Mutating a nanobody against a DUF1844 protein

The target is a DUF1844 domain-containing protein from the PVC group of bacteria.

Target sequence: MPEASFSFFVTTLAMQATIALGDVPEPQTNKSQENLPQAKFIVDTLGMLQEKTKGNLTQEEAALIEGVLYELRMSYVQKTGGKK

Starting nanobody, numbered sequentially along the chain: QVQLVESGGGSVQAGGSLRLSCAASGTTSSIHIIGWFRQAPGKEREGVAALEWKKGSTYYADSVKGRFTVSLDNAKNTVYLQMNSLKPEDTALYYCAALPLIREGGRVRFAKFYWGQGTQVTVSA

Predicted complex (target, then binder):
Amino acid sequence: MPEASFSFFVTTLAMQATIALGDVPEPQTNKSQENLPQAKFIVDTLGMLQEKTKGNLTQEEAALIEGVLYELRMSYVQKTGGKK
Amino acid sequence: QVQLVESGGGSVQAGGSLRLSCAASGTTSSIHIIGWFRQAPGKEREGVAALEWKKGSTYYADSVKGRFTVSLDNAKNTVYLQMNSLKPEDTALYYCAALPLIREGGRVRFAKFYWGQGTQVTVSA
């Protein structure tokens, strides 16, 4: 039984960021549920984790964090009107 | 593109069991991780359990370890959450979520979460 894993941790953070970005299918149809400062903090944290773990991840772990960072950063830029 | 449909929610007394289902369709071969999240009234959405689609590895929040089991039926592209020993604090709207990894020429291009509509679980004292 796995206790903790890089994949689970990254997935958990990515989901928290997705929620903070308001990118859920039906976020109760309320834009006020966005928390862009929190989203940025989580995205920056994932970026730091990617850098700190470079060279020490399995192929699947590296693919996961790379893919979630790409998507989250694109969404953040879109939510801020291209300014950050 | 992945579509997710949850089912199996309902009401049960504390100590009871329920089994949730999440039927996945679309580009299911690209799914890397799929799992269950929940949102209780007045609380933030939290992760409950997750499964790596290909490897079958499973992960659980501490609050549900030993009580909940996530599993995958590959033939039906359906993920289950077996919930045993339910407590009133497990009352929440339960969401299925999938994280596909989109690749181009063997290289990961992006990963995006897809969510279901949710299914209500209510546990009475």

Nothing here has been measured: every structure and every effect on binding is a computed prediction.

In the nanobody's CDR3 loop, Arg109 only grazes target Tyr70. What happens if the mutation Arg109Leu replaces its charge with a hydrophobic side chain?

Result: Predicted affinity is essentially unchanged, and the starting design remains the parent sequence. Leu109 makes no lasting contact, so this position probably contributes little.

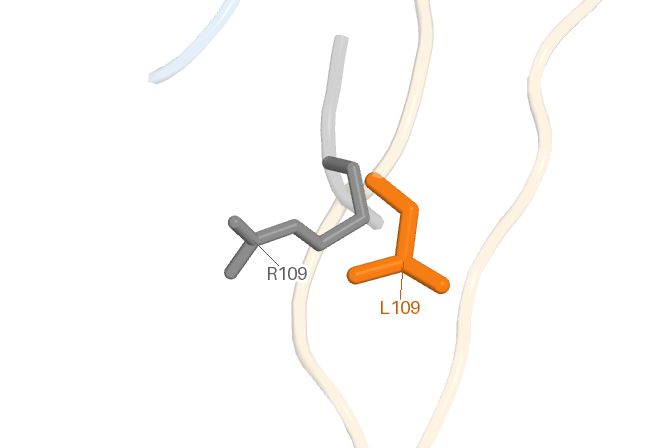
Arg109Leu, with the old binder overlaid on the new pose, the old side chain gray and the new one orange; target residues, blue in close-ups, are too distant to appear. Dashes in these pictures mark polar contacts in a single prediction; the description keeps to bonds found in a majority of the models.

Its neighbor Phe110 rests against target Tyr70. How does the smaller, polar side chain of Phe110Ser fare?

Result: Predicted affinity increases, and the mutation is kept. Ser110 still touches Tyr70 and also hydrogen-bonds to target Glu71, which suggests that a hydroxyl suits this partly polar patch.

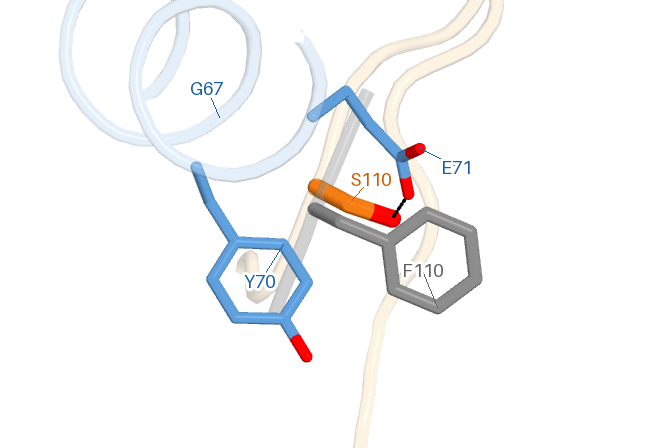
Phe110Ser with target Gly67, Tyr70 and Glu71.

His32, in CDR1, hydrogen-bonds to target Glu60 and lies against Leu64. What does His32Tyr do?

Result: The mutant joins the parent sequence with an increase in predicted affinity. Tyr32 gives up Glu60, keeps Leu64 and reaches target Ser7. The longer aromatic side chain may span these helical sites better.

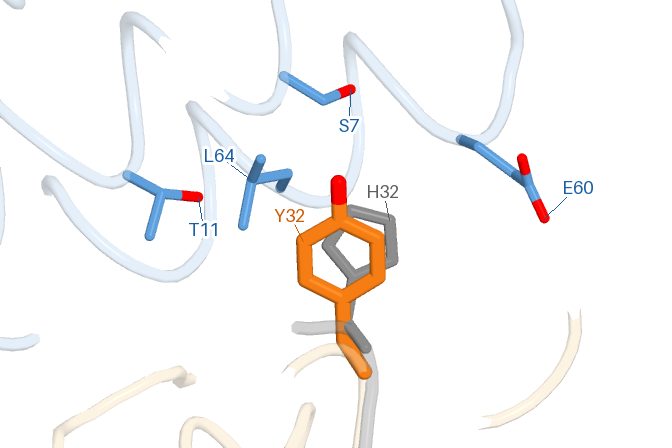
His32Tyr with target Ser7, Thr11, Glu60 and Leu64.

Tyr59, in CDR2, leans on target Phe8. What follows when Tyr59Phe removes its hydroxyl?

Result: Predicted affinity decreases, so Tyr59 stays. Phe59 also touches Phe8, and the contacts leave the loss unexplained.

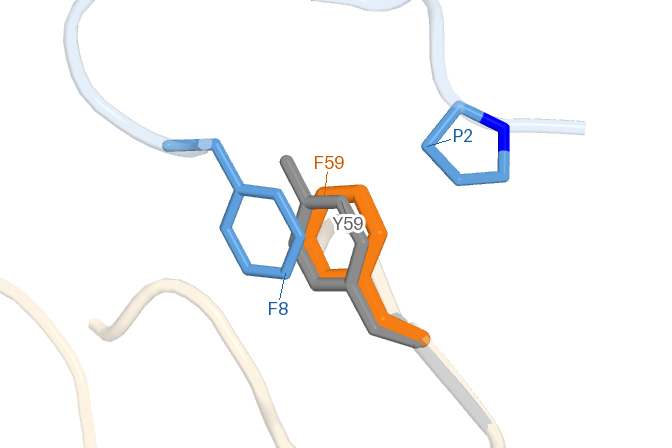
Tyr59Phe with target Pro2 and Phe8, the old binder overlaid on the new pose.

Glu52, also in CDR2, has no regular partner on the target. Does shortening it with Glu52Asp matter?

Result: It does: predicted affinity decreases, and the mutation is dropped. Asp52 has no partner either, so the contacts offer no reason.

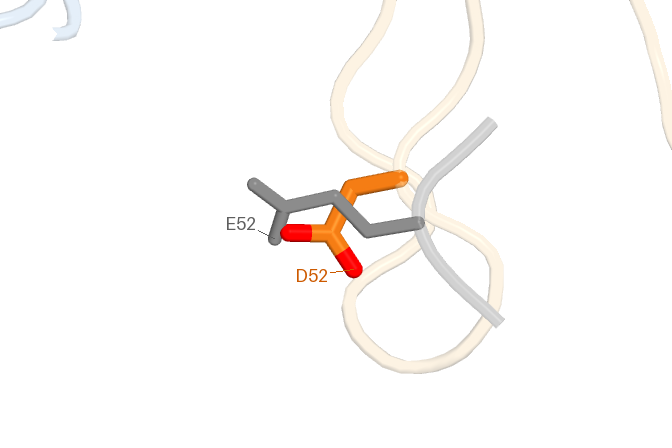
Glu52Asp, with no target residue near enough to draw.

In CDR3, Val108 touches target Ala63, Arg109 skims Gly67 and Tyr70, and Ser110 meets Tyr70 and Glu71. Phe113 covers target Thr11, Ala14, Met15 and Thr18. How do Val108Ile, Arg109Phe, Ser110Pro and Phe113Val perform together?

Result: With a decrease in predicted affinity, the set is discarded. Ile108 and Phe109 make only glancing contact, Pro110 cannot donate the hydrogen bond to Glu71, and Val113 misses Thr11. Any of these could contribute.

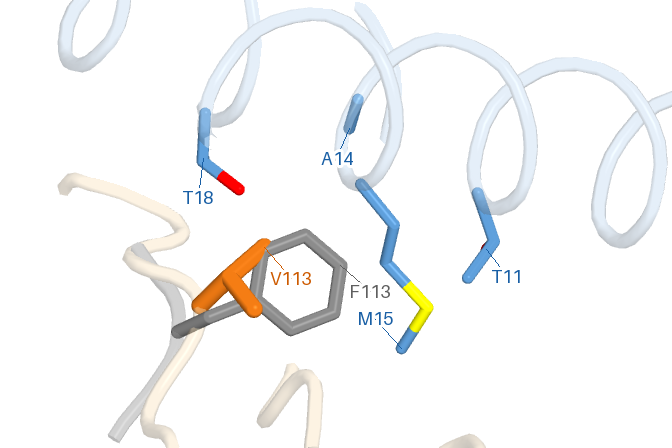
Phe113Val with target Thr11, Ala14, Met15 and Thr18.

What if Phe113Met alone puts a flexible side chain on that same stretch of target helix, from Thr11 to Thr18?

Result: Predicted affinity decreases sharply, and Phe113 stays. Met113 retains only target Met15. The broad, rigid ring appears to cover this surface in a way that a slender chain cannot.

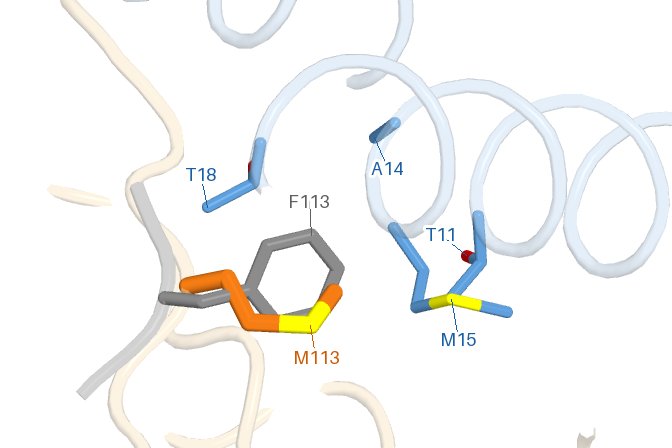
Phe113Met with target Thr11, Ala14, Met15 and Thr18.

Beside Phe113 and its helical patch, nanobody Lys112 lies against target Glu71. What comes of pairing Lys112Tyr with Phe113Leu?

Result: There is a large decrease in predicted affinity, and neither is kept. Tyr112 just brushes Glu71, while Leu113 holds only Met15. The resemblance to the methionine mutant points to the missing phenylalanine, though the two effects are not separated.

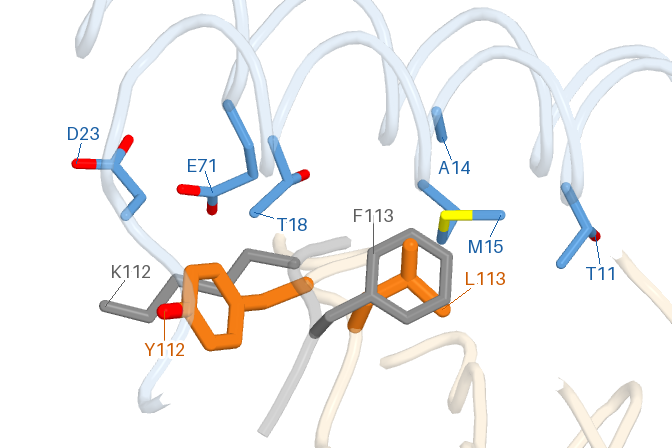
Lys112Tyr and Phe113Leu with target Thr11, Ala14, Met15, Thr18, Asp23 and Glu71.

Pro100, early in CDR3, makes no sustained contact with the target. What is the effect of Pro100Ala?

Result: Predicted affinity increases, and Ala100 enters the parent sequence. It makes no contact itself, but elsewhere nanobody Tyr32 gains target Glu60 and Ala50 gains Phe8, while Arg107 loses a salt bridge to Glu66. Removing proline's backbone constraint may let the loop settle differently.

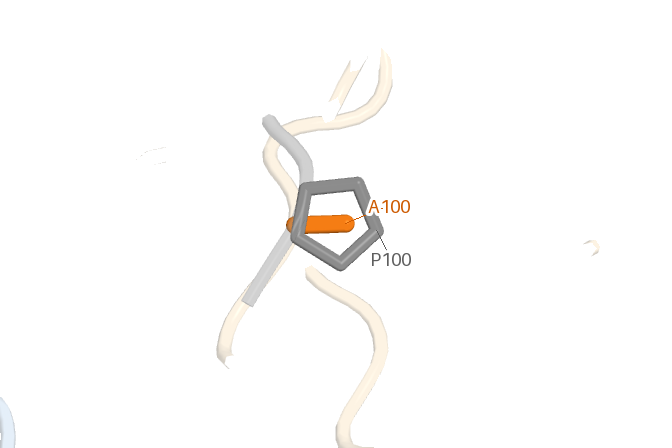
Pro100Ala, with no target residue within drawing range.

Ala111 of CDR3 forms a backbone-to-backbone hydrogen bond with target Gly67 and touches Val68. What does adding a hydroxyl through Ala111Ser bring?

Result: Predicted affinity decreases, leaving Ala111 in place. Ser111 adds a hydrogen bond to the Gly67 backbone, but nanobody Lys55 loses its salt bridge to target Glu60, and Leu99 loses Leu64. Even a little extra bulk here may shift the binder.

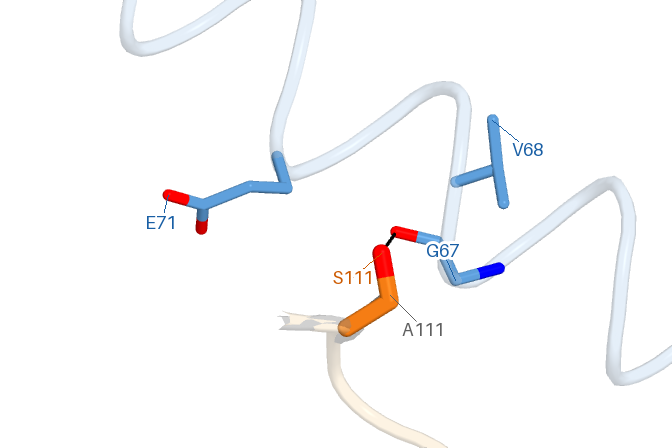
Ala111Ser with target Gly67, Val68 and Glu71.

Tyr32 now hydrogen-bonds to target Ser7 and touches Glu60 and Leu64. At the base of CDR3, Ala97 grazes target Met15; further along, Ser110 meets Tyr70, and Ala111 sits at Gly67 and Val68. What happens when Tyr32Trp, Ala97Leu, Ser110Arg and Ala111Asn enlarge all four?

Result: Predicted affinity decreases steeply, and the mutant is set aside. No reliable binding arrangement emerges, so its contacts cannot be read. Crowding is plausible, but no single mutation can be blamed.

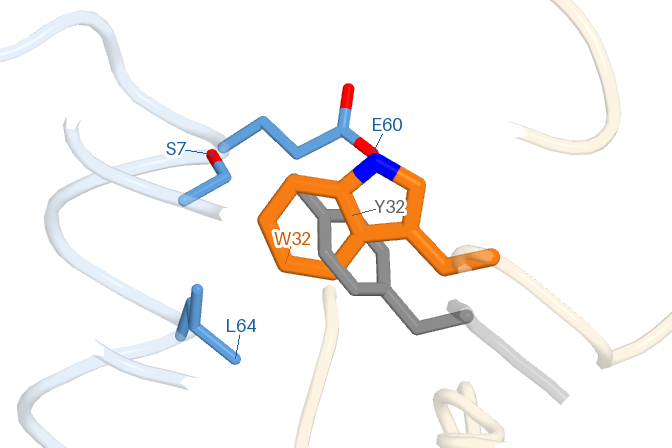
Tyr32Trp with target Ser7, Glu60 and Leu64.

Nanobody Lys112 currently forms a salt bridge with target Glu71. How does Lys112Arg compare?

Result: Predicted affinity holds about level, and the parent sequence stands. Arg112 forms the same bridge, so the two positive side chains seem interchangeable.

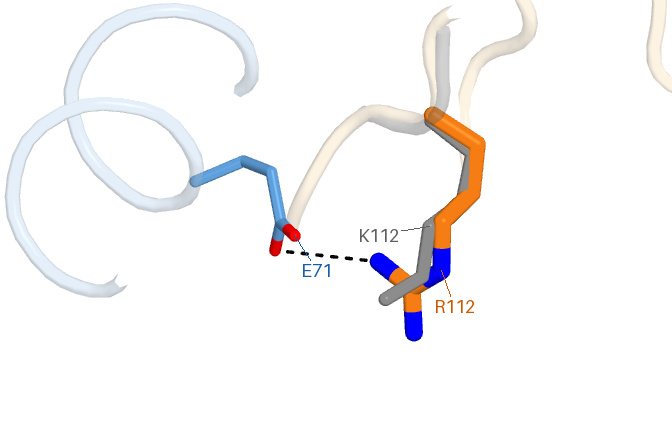
Lys112Arg with target Glu71.

Arg103, in CDR3, has no settled contact with the target. What if Arg103Tyr accompanies Lys112Arg, at the Glu71 bridge?

Result: Predicted affinity increases, and both are carried forward. Arg112 keeps the bridge, and Tyr103 lightly touches target Ala63. Since Lys112Arg alone was neutral, Arg103Tyr is the likely cause. It may act indirectly, as nanobody Phe37 gains target Thr12 and Leu99 gains Val68.

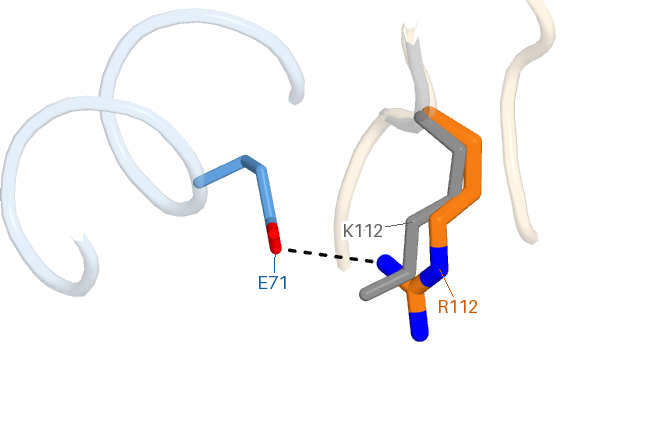
Lys112Arg, from the double mutant, with target Glu71.

In CDR2, Thr58 skims target Glu3, and Tyr59 rests on Ser5 and Phe8. In CDR3, Leu99 touches target Thr11, Leu64 and Val68, and Arg112 pairs with Glu71. How does a mutant with Thr58Gly, Tyr59Ile, Leu99Ile and Arg112Ala fare?

Result: All four enter the parent sequence, as predicted affinity increases. Gly58 and Ala112 make no lasting contact, Ile59 keeps Ser5 and Phe8, and Ile99 adds target Met15 to leucine's partners. Better hydrophobic packing may help, though the credit cannot be divided. The salt bridge is evidently dispensable in this combination.

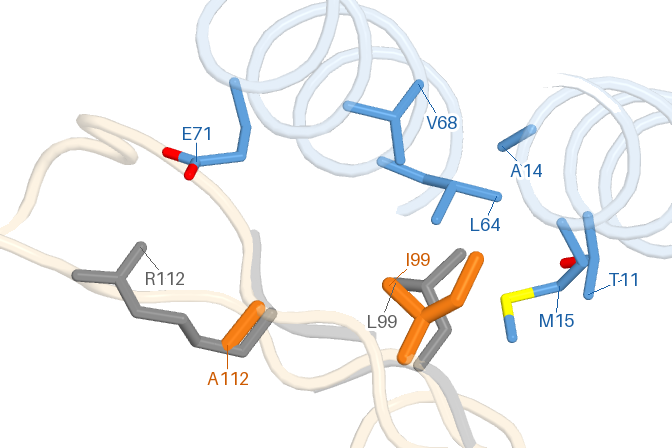
Leu99Ile and Arg112Ala with target Thr11, Ala14, Met15, Leu64, Val68 and Glu71.

Tyr32 still engages target Ser7, Glu60 and Leu64, and Ala111 lies against Gly67 and Val68. What do Tyr32Ile and Ala111Tyr do together?

Result: The pair is rejected after a large decrease in predicted affinity, with no dependable model of the complex. Isoleucine cannot hydrogen-bond to Ser7, and tyrosine probably lacks room where the backbones meet; either could be responsible.

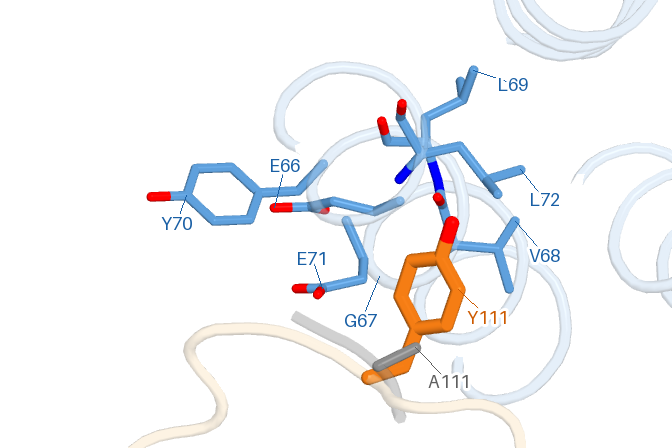
Ala111Tyr with target residues Glu66 through Leu72, the mutant overlaid on the parent's pose.

Nanobody Ile99 spans target Thr11, Met15, Leu64 and Val68. What does Ile99Thr, also branched but smaller and polar, do there?

Result: Predicted affinity decreases, and Ile99 is retained. Thr99 reaches only Thr11, suggesting that this site between helices needs a larger hydrophobic side chain.

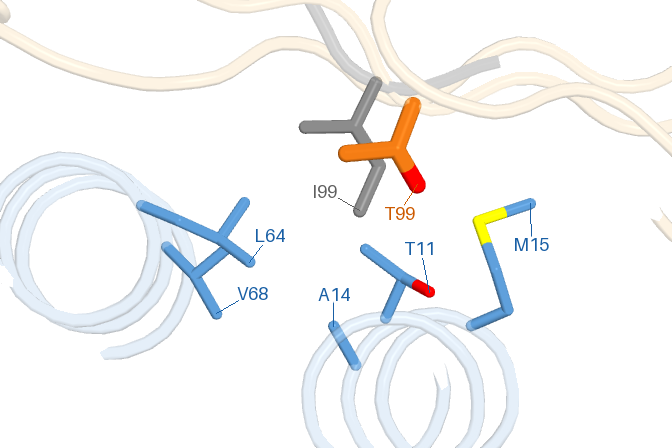
Ile99Thr with target Thr11, Ala14, Met15, Leu64 and Val68.

The best design carries His32Tyr, Thr58Gly, Tyr59Ile, Leu99Ile, Pro100Ala, Arg103Tyr, Phe110Ser and Lys112Ala. Its predicted affinity is far higher than at the start, and its interface is modelled with confidence.

Final sequence: QVQLVESGGGSVQAGGSLRLSCAASGTTSSIYIIGWFRQAPGKEREGVAALEWKKGSGIYADSVKGRFTVSLDNAKNTVYLQMNSLKPEDTALYYCAAIALIYEGGRVRSAAFYWGQGTQVTVSA

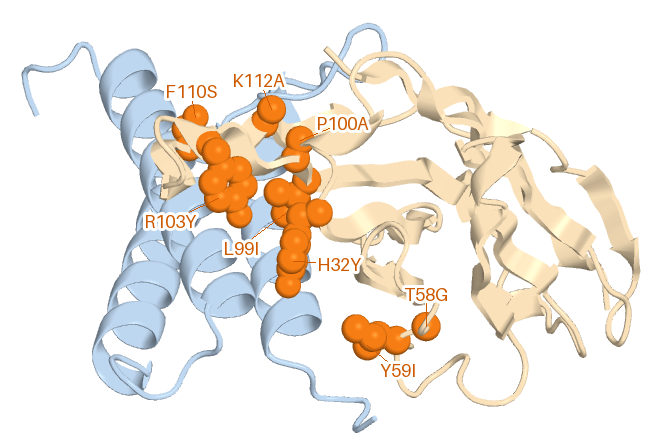
The final complex, with the target pale blue, the binder pale orange and side chains that differ from the start as orange spheres.

The predictions favor a binder that covers the target's largely hydrophobic helical surface around Thr11, Ala14, Met15, Thr18, Leu64 and Val68. On the nanobody, that means phenylalanine at 113, isoleucine or leucine at 99, and alanine at 111, where the backbone bonds to target Gly67. Framework residues Phe37 and Trp115 add further cover over target Met15.

Around this core, they favor tyrosine at 32, reaching target Ser7 and Leu64, and a small serine at 110 beside target Tyr70. Tyrosine or isoleucine at 59 can serve against target Phe8. Alanine at 100 and probably tyrosine at 103 help with little direct contact, while a positive charge at 112 appears optional.

The predictions argue against losing the ring at 113, enlarging 111, or making 99 small and polar. Even the conservative Tyr59Phe and Glu52Asp decrease predicted affinity, and an added hydrogen bond, as with Ser111, is no guarantee of a gain.